# Shaping a minibinder against a Micromonosporaceae kinase

The target is a kinase from Micromonosporaceae, possibly one domain of a larger protein: MFLTVGLPCTGKTTAARRIEIEQQALRLTKDEWVKALYGHENPTAAGDVIEGRLIQIGLRALELGNNVVIDYGLWSRDERSALRQAAADRGAAVELRYFELTPAEQRRRLDQRQAEAPHTTWPMSDEELAEWAAFIEIPTQGELDGSEPVDDPPTGFATWDEWRGFRWPPSVS

The starting design is a helical minibinder of 70 residues: MSLPEEAKERNIAEILDIVREHGSPEDVAFLAAVYERTGSLNLVKMHADRIMQRRGDMEGYRAVKAIPHR

Co-folded model of the target and the binder:
Amino acid sequence: MFLTVGLPCTGKTTAARRIEIEQQALRLTKDEWVKALYGHENPTAAGDVIEGRLIQIGLRALELGNNVVIDYGLWSRDERSALRQAAADRGAAVELRYFELTPAEQRRRLDQRQAEAPHTTWPMSDEELAEWAAFIEIPTQGELDGSEPVDDPPTGFATWDEWRGFRWPPSVS
Amino acid sequence: MSLPEEAKERNIAEILDIVREHGSPEDVAFLAAVYERTGSLNLVKMHADRIMQRRGDMEGYRAVKAIPHR
């Protein structure tokens, strides 16, 4: 299982498309599904349900012996740990791909995206960009190379499967 | 298309009320500071979502998730 990790406009989805071809992997890019179902509308709670349903498809594909790429962003360590555990439970290896740009490169790509699609993108202030960069929990080297044990679930959860059902509920209600 | 400023301010206040009920005063202060720095409803929601997830508070998480960010 491949996990792409990074902020918007870092080349994350381009890399996921390459992995799909080179590894013959099922590519699950959340933003494509959200856009197809909701267009530019806010999916609200349904966005998490879509993510969770695509994860279930991906995990079943692993059980059937297929490669999978999860292309969501996965900015939280808990999200990555939940997926690392789910893959391990199915006997599948996990490879994290972290995509980082310099602030100048990210600003340049965001400005280009805004210029190309001004009606479908937001301008982003330097304060906003800095806060987005601070929001991501950067993968450790041990996460990236798989040498680090998967964390225990957060307090209140007995298993990562239980936490995954909380984070990615099966329905909107 | 962005929310009108009045709707954005109402949605910020509603998020802070949810986090006041389901989180801590420190969480509320942190989110208010994020809004002060960025003016971004989206970033406030992202932080609130993570706070509710870390607390394991499903009701709080679903309540925050239902608030529009645009």

Every structure and outcome here comes from computer prediction, and none has been tested in the laboratory.

The binder rests on the kinase through helices 2, 3 and 4. Helix 2 and the beginning of helix 3 cover target E128, E131 and W132. Helix 3 continues across target W75, F135 and E137, and its far end joins helix 4 against target F166. Helix 4 also reaches target D48. Each step makes mutations in the template, the best design so far, and is judged against it.

## Helix 4 and its surroundings

Q: What do R62P and K65E, both in helix 4, do to the starting design?

A: They are predicted to destabilize the complex severely, and the binder can no longer be placed reliably. Binder K65 forms a salt bridge with target D48, which glutamate would turn into a repulsion. Binder R62 has no steady contact, but proline tends to break a helix. Either change could be responsible.

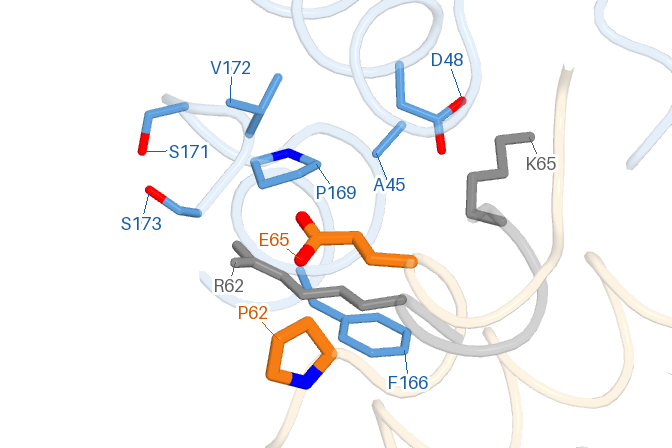
K65E and R62P near target D48 and F166, with the variant laid onto the earlier pose; old side chains are gray, new ones orange and target residues blue. These views use one predicted model apiece and draw its polar contacts as dashes; the text goes by what most predictions agree on, which may be fewer bonds.

Q: How does the design fare with L43A in helix 3, D57L in the following loop and Y61A in helix 4?

A: It is a poorer predicted binder. Binder L43 packs against target E128, E131 and W132, whereas alanine only grazes E131. Binder Y61 gives up its hydrogen bond to target D48 and most of its contact with F166, while position 57 stays marginal. Trimming two large side chains probably costs more than a new hydrogen bond from binder S40 to target E128 returns.

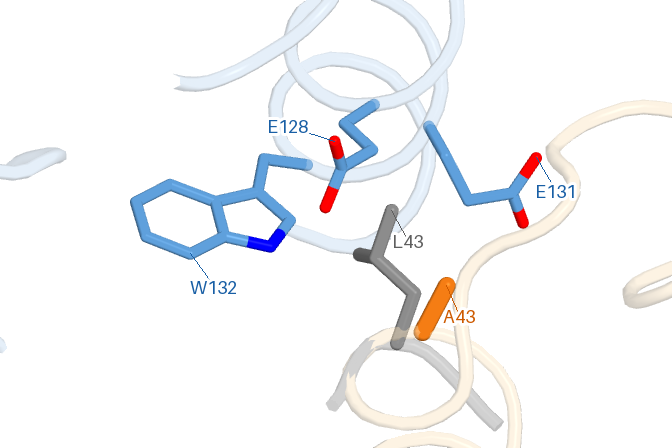
L43A beside target E128, E131 and W132.

Q: What about P4E, near the binder's N-terminus?

A: Predicted binding is essentially unchanged. Neither proline nor glutamate makes steady contact with the target from this loop, and the starting design remains the template.

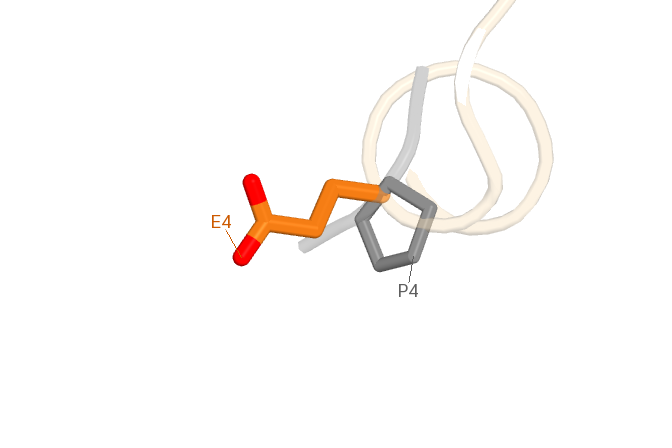
P4E, with the old binder laid onto the new pose and no target residue close enough to draw.

Q: What follows from Q53S in helix 3 together with M58R in helix 4?

A: The pair is predicted to stabilize the complex, and both mutations enter the template. Binder M58 lies against target F166. Arginine keeps that contact, adds packing on F157 and forms a salt bridge with E162, its long stem and charged tip suiting aromatic rings beside an acid. At binder position 53, serine gives up glutamine's packing and its hydrogen bond to target R167, and only brushes W163 and F166. The contacts point toward R58, though neither mutation is tested alone.

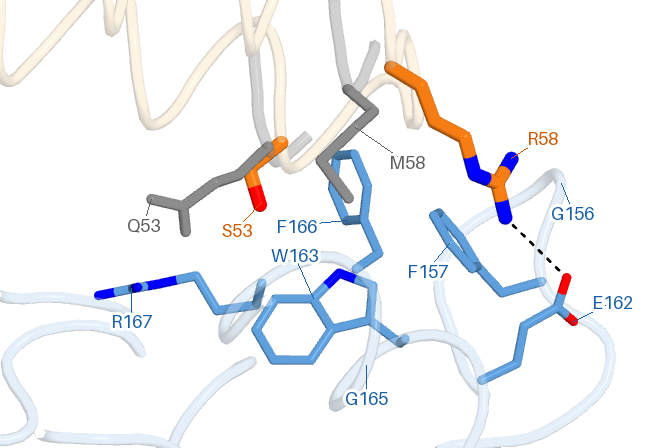
M58R and Q53S among target F157, E162, W163, F166 and R167.

## Helix 3 and its neighbors

Q: What happens when R37E in helix 2 is combined with L43A and R50L in helix 3?

A: The result is a much poorer predicted binder, with no dependable binding arrangement. In the template, binder R37 pairs with target E131, L43 covers E131 and W132, and R50 hydrogen-bonds to the backbone of F135. The mutations would put acid against acid, shrink the packing surface and remove a hydrogen-bond donor, and their shares of the loss cannot be separated.

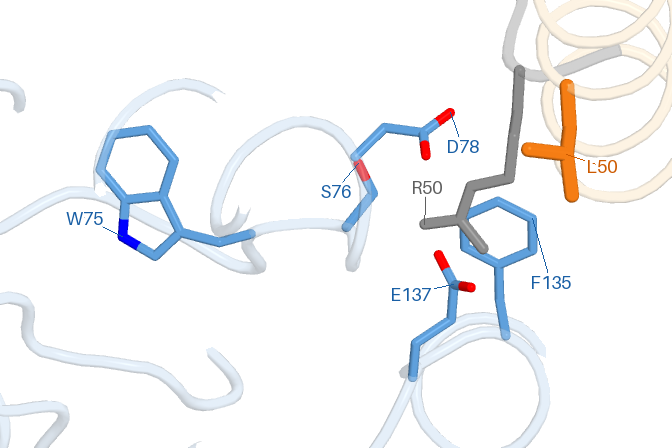
R50L near target W75, F135 and E137.

Q: How do R50M and, at the C-terminus, R70Y compare with the template?

A: Together they are predicted to destabilize the complex. Binder M50 packs on target S76 and F135, but lacks arginine's hydrogen bond to the F135 backbone and its contact with E137. Binder position 70 rests on target N42 with either side chain. The lost polar tip at position 50 is therefore the likelier cause.

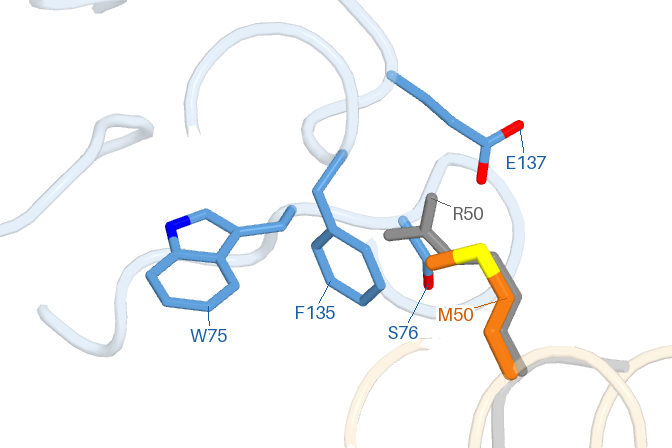
R50M with target W75, S76, F135 and E137.

Q: Does H69S, in the C-terminal loop, make a difference?

A: The variant is about as good a predicted binder as the template, and is not kept. Binder H69 hydrogen-bonds to target N42, which serine hardly reaches, while binder R50 picks up contact with target S76. This bond from the tail appears dispensable.

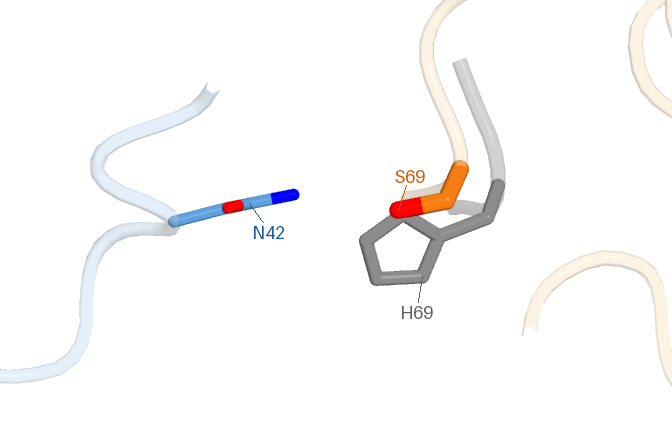
H69S next to target N42.

Q: What is the effect of H47M and R54M in helix 3 with R58E in helix 4?

A: Predicted binding is far poorer, and no trustworthy pose emerges. In the template, binder H47 hydrogen-bonds to target E131, R54 pairs with E137 and R58 pairs with E162. Methionine cannot replace those polar links, and glutamate at 58 would face a like charge. This acidic surface plausibly needs such partners, though no single mutation can be blamed.

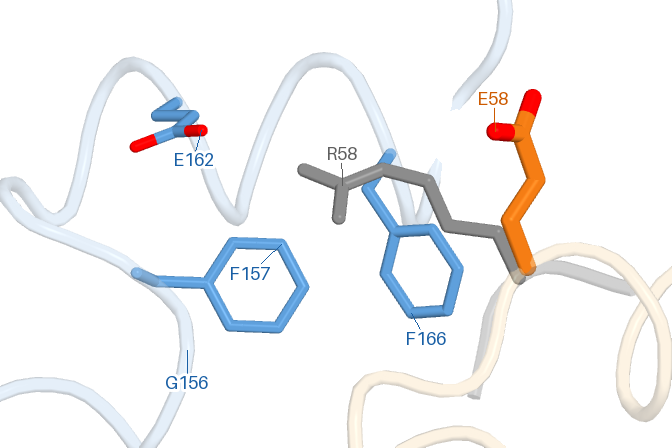
R58E near target F157, E162 and F166, with the variant laid onto the earlier pose.

Q: And M52F alone, in helix 3?

A: It makes a better predicted binder and joins the template. Neither side chain touches the target steadily, yet binder R50 gains a salt bridge with target E137, R58 a hydrogen bond to the backbone of G156, and R62 packing against F166. Phenylalanine may adjust how the binder's helices fit together, an indirect effect that the contacts cannot confirm.

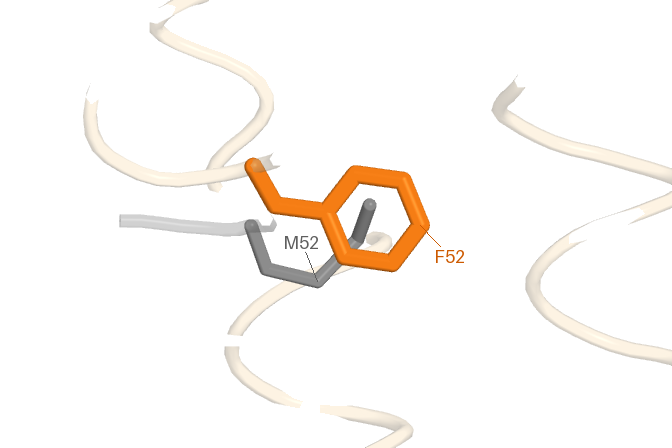
M52F, with no target residue close enough to draw.

## Helix 2 and the two ends of the interface

Q: Where do T38Y in helix 2 and R70H in the tail lead?

A: They are predicted to destabilize the complex greatly. Binder T38 sits against target E128 and E131, but tyrosine keeps only E131. Nearby, binder V34 and R37 lose their hold on target E131 and L43 leaves E128, despite new contacts from binder S40 to E131 and L43 to F135. The bulky ring may push helix 2 out of place. Binder H70 also retains little contact with target N42, so it may contribute.

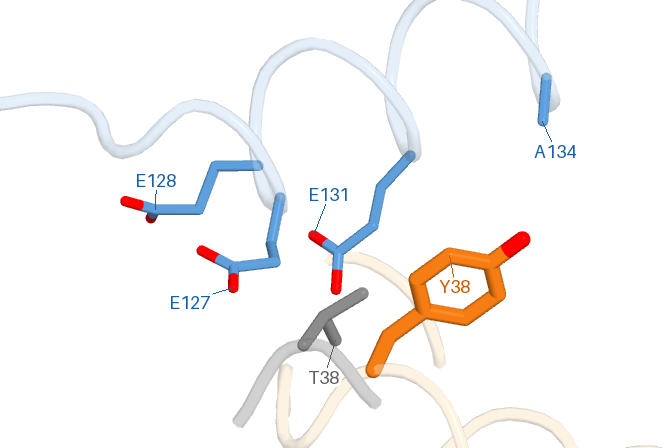
T38Y beside target E127, E128, E131 and A134.

Q: How does the template respond to S53F and R55F in helix 3, plus R58A?

A: It becomes a much poorer predicted binder. Binder F53 adds packing on target W163, F166 and R167, and position 55 still only skims T155. Binder A58 touches target F166 but loses arginine's links to G156, F157 and E162. Binder R54 also loses its salt bridges with target D78 and E137, and R62 leaves F166. The added packing, with hydrogen bonds from binder Y61 and H69, apparently cannot replace that network.

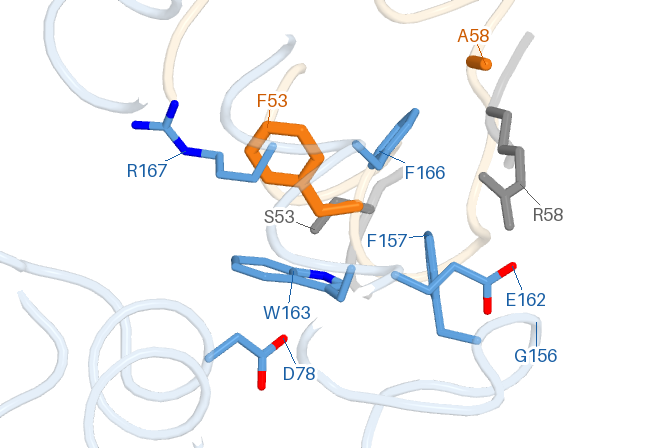
S53F and R58A among target D78, F157, E162, W163, F166 and R167.

Q: What does A32E do in helix 2?

A: This mutation is predicted to destabilize the complex. Binder position 32 has no steady target contact before or after, yet the salt bridge from binder R50 to target E137 disappears, as does R62's packing on F166. The contacts do not reveal how the effect travels that far.

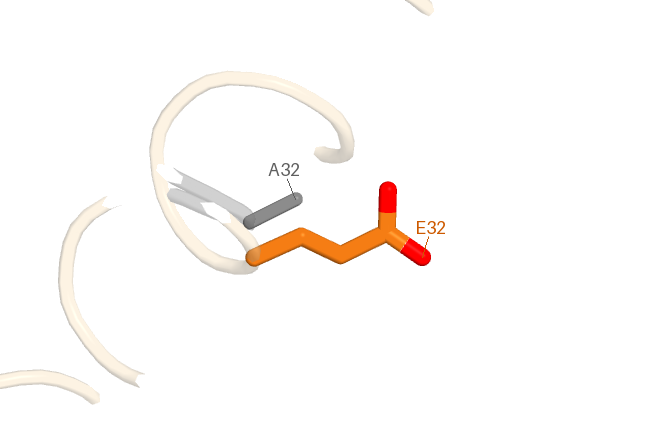
A32E, with no target residue near enough to be shown.

Q: What comes of S53W along with R62L and K65H in helix 4?

A: The combination is a poorer predicted binder. Binder W53 packs on target W163, F166 and R167, but L62 drops the contact with F166, and R58 loses its bond to the G156 backbone. Binder H65 trades lysine's salt bridge with target D48 for a hydrogen bond, while shedding a close like-charge approach to R167. Again a large ring at 53 accompanies losses nearby, though the other mutations could explain them.

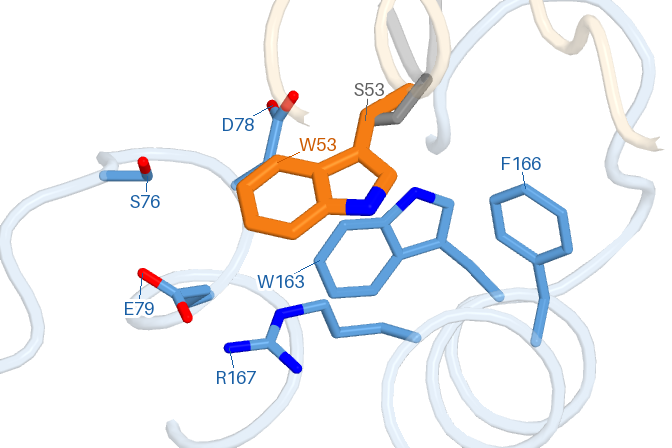
S53W near target D78, W163, F166 and R167.

Q: How do two loop mutations, S2K and S40K, turn out?

A: Predicted binding is poorer. The serines hardly reach the target, whereas binder K2 packs on target W122 and K40 on E128, without forming a salt bridge. Binder H47 gains packing on target E131, and R62 loses F166. These contacts offer no clear explanation, but more touching evidently need not help.

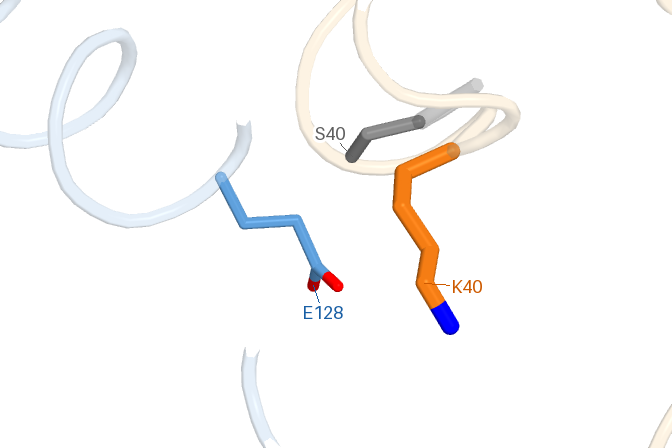
S40K beside target E128.

## Along the helices

Q: What results from P25A, D49E and G60A, in helices 2, 3 and 4 respectively?

A: The set is predicted to stabilize the complex and is carried forward. None of these positions contacts the target steadily, before or after, and binder L43 even loses its packing on target E128. Each new residue generally favors a helix more than the one it replaces, so a firmer binder fold is a reasonable inference, with no single mutation earning the credit.

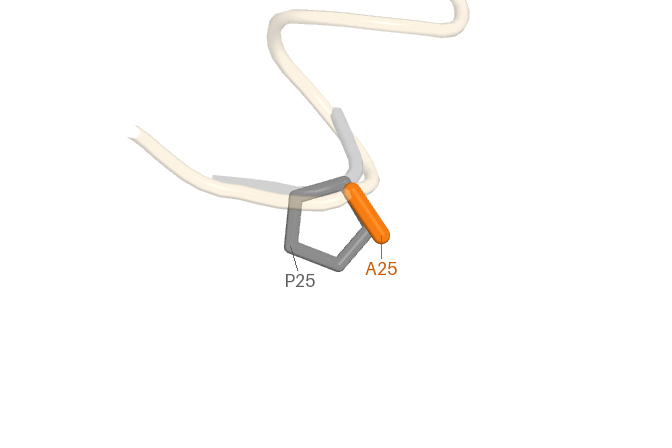
P25A, with no target residue within drawing range.

Q: What about R50E with S53Q, both in helix 3?

A: They give a far poorer predicted binder that finds no convincing placement. In the template, binder R50 bonds to the backbone of target F135 and pairs with E137, while S53 now hydrogen-bonds to W163. Glutamate at 50 could not donate that backbone bond and would repel E137. Since the starting design accommodates Q53, the charge reversal is the stronger suspect.

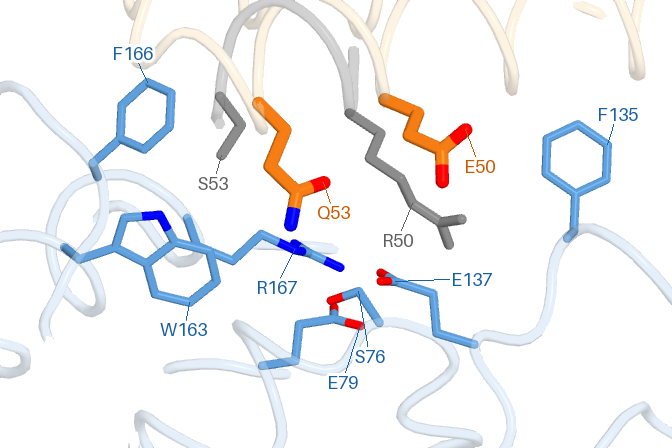
S53Q and R50E near target F135, E137, W163, F166 and R167.

Q: How does the design take R37K in helix 2 and L43I in helix 3?

A: Predicted stability stays about level, and the template is retained. Binder K37 preserves the salt bridge with target E131, and I43 packs on E131 and W132 as leucine does. Keeping the charge at one position and the hydrophobic bulk at the other seems sufficient.

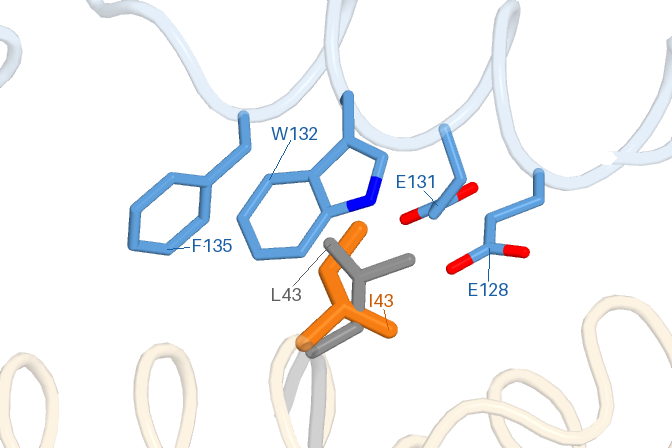
L43I with target E128, E131, W132 and F135.

## The whole interface

The best design carries P25A, D49E, M52F, Q53S, M58R and G60A. It is a far better predicted binder than the start, with a confidently modelled interface.

Its sequence is: MSLPEEAKERNIAEILDIVREHGSAEDVAFLAAVYERTGSLNLVKMHAERIFSRRGDREAYRAVKAIPHR

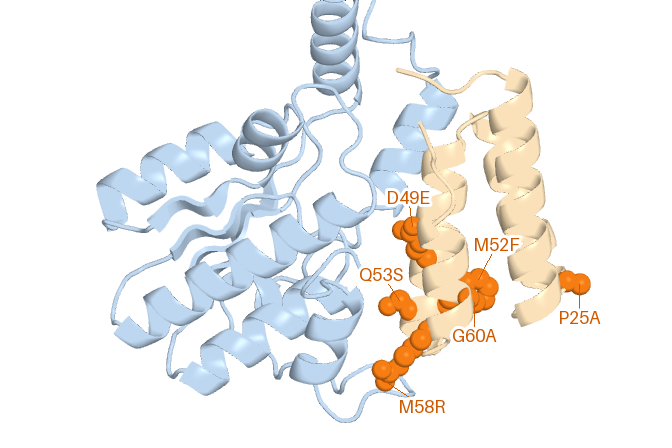
The whole final complex, with the target pale blue, the binder pale orange and side chains that differ from the start as orange spheres.

The predictions favor a binder that covers this target's aromatic residues while offering positive charges and hydrogen-bond donors to the acids around them. In the center, binder L43 and M46 supply hydrophobic packing over target W132, with M46 also reaching W75 and F135; isoleucine serves at 43 too. Target E131 is met by binder H47 and a basic residue at 37, either arginine or lysine, with compact V34 and T38 alongside.

Farther along, the favored residues are arginine at binder position 50 for the target's F135 backbone and E137, at 54 for D78 and E137, and at 58 for G156, F157, E162 and F166. A small serine at binder position 53 suits target W163, while binder Y61 covers target F166 and K65 pairs with D48.

The predictions argue against acids at binder positions 37, 50, 58 and 65, large rings at 38 and 53, alanine at 43, 58 and 61, and proline within helix 4, although all of these appear only alongside other mutations. Positions off the interface matter as well: the models favor F52 and the helix-forming set A25, E49 and A60, and disfavor glutamate at 32.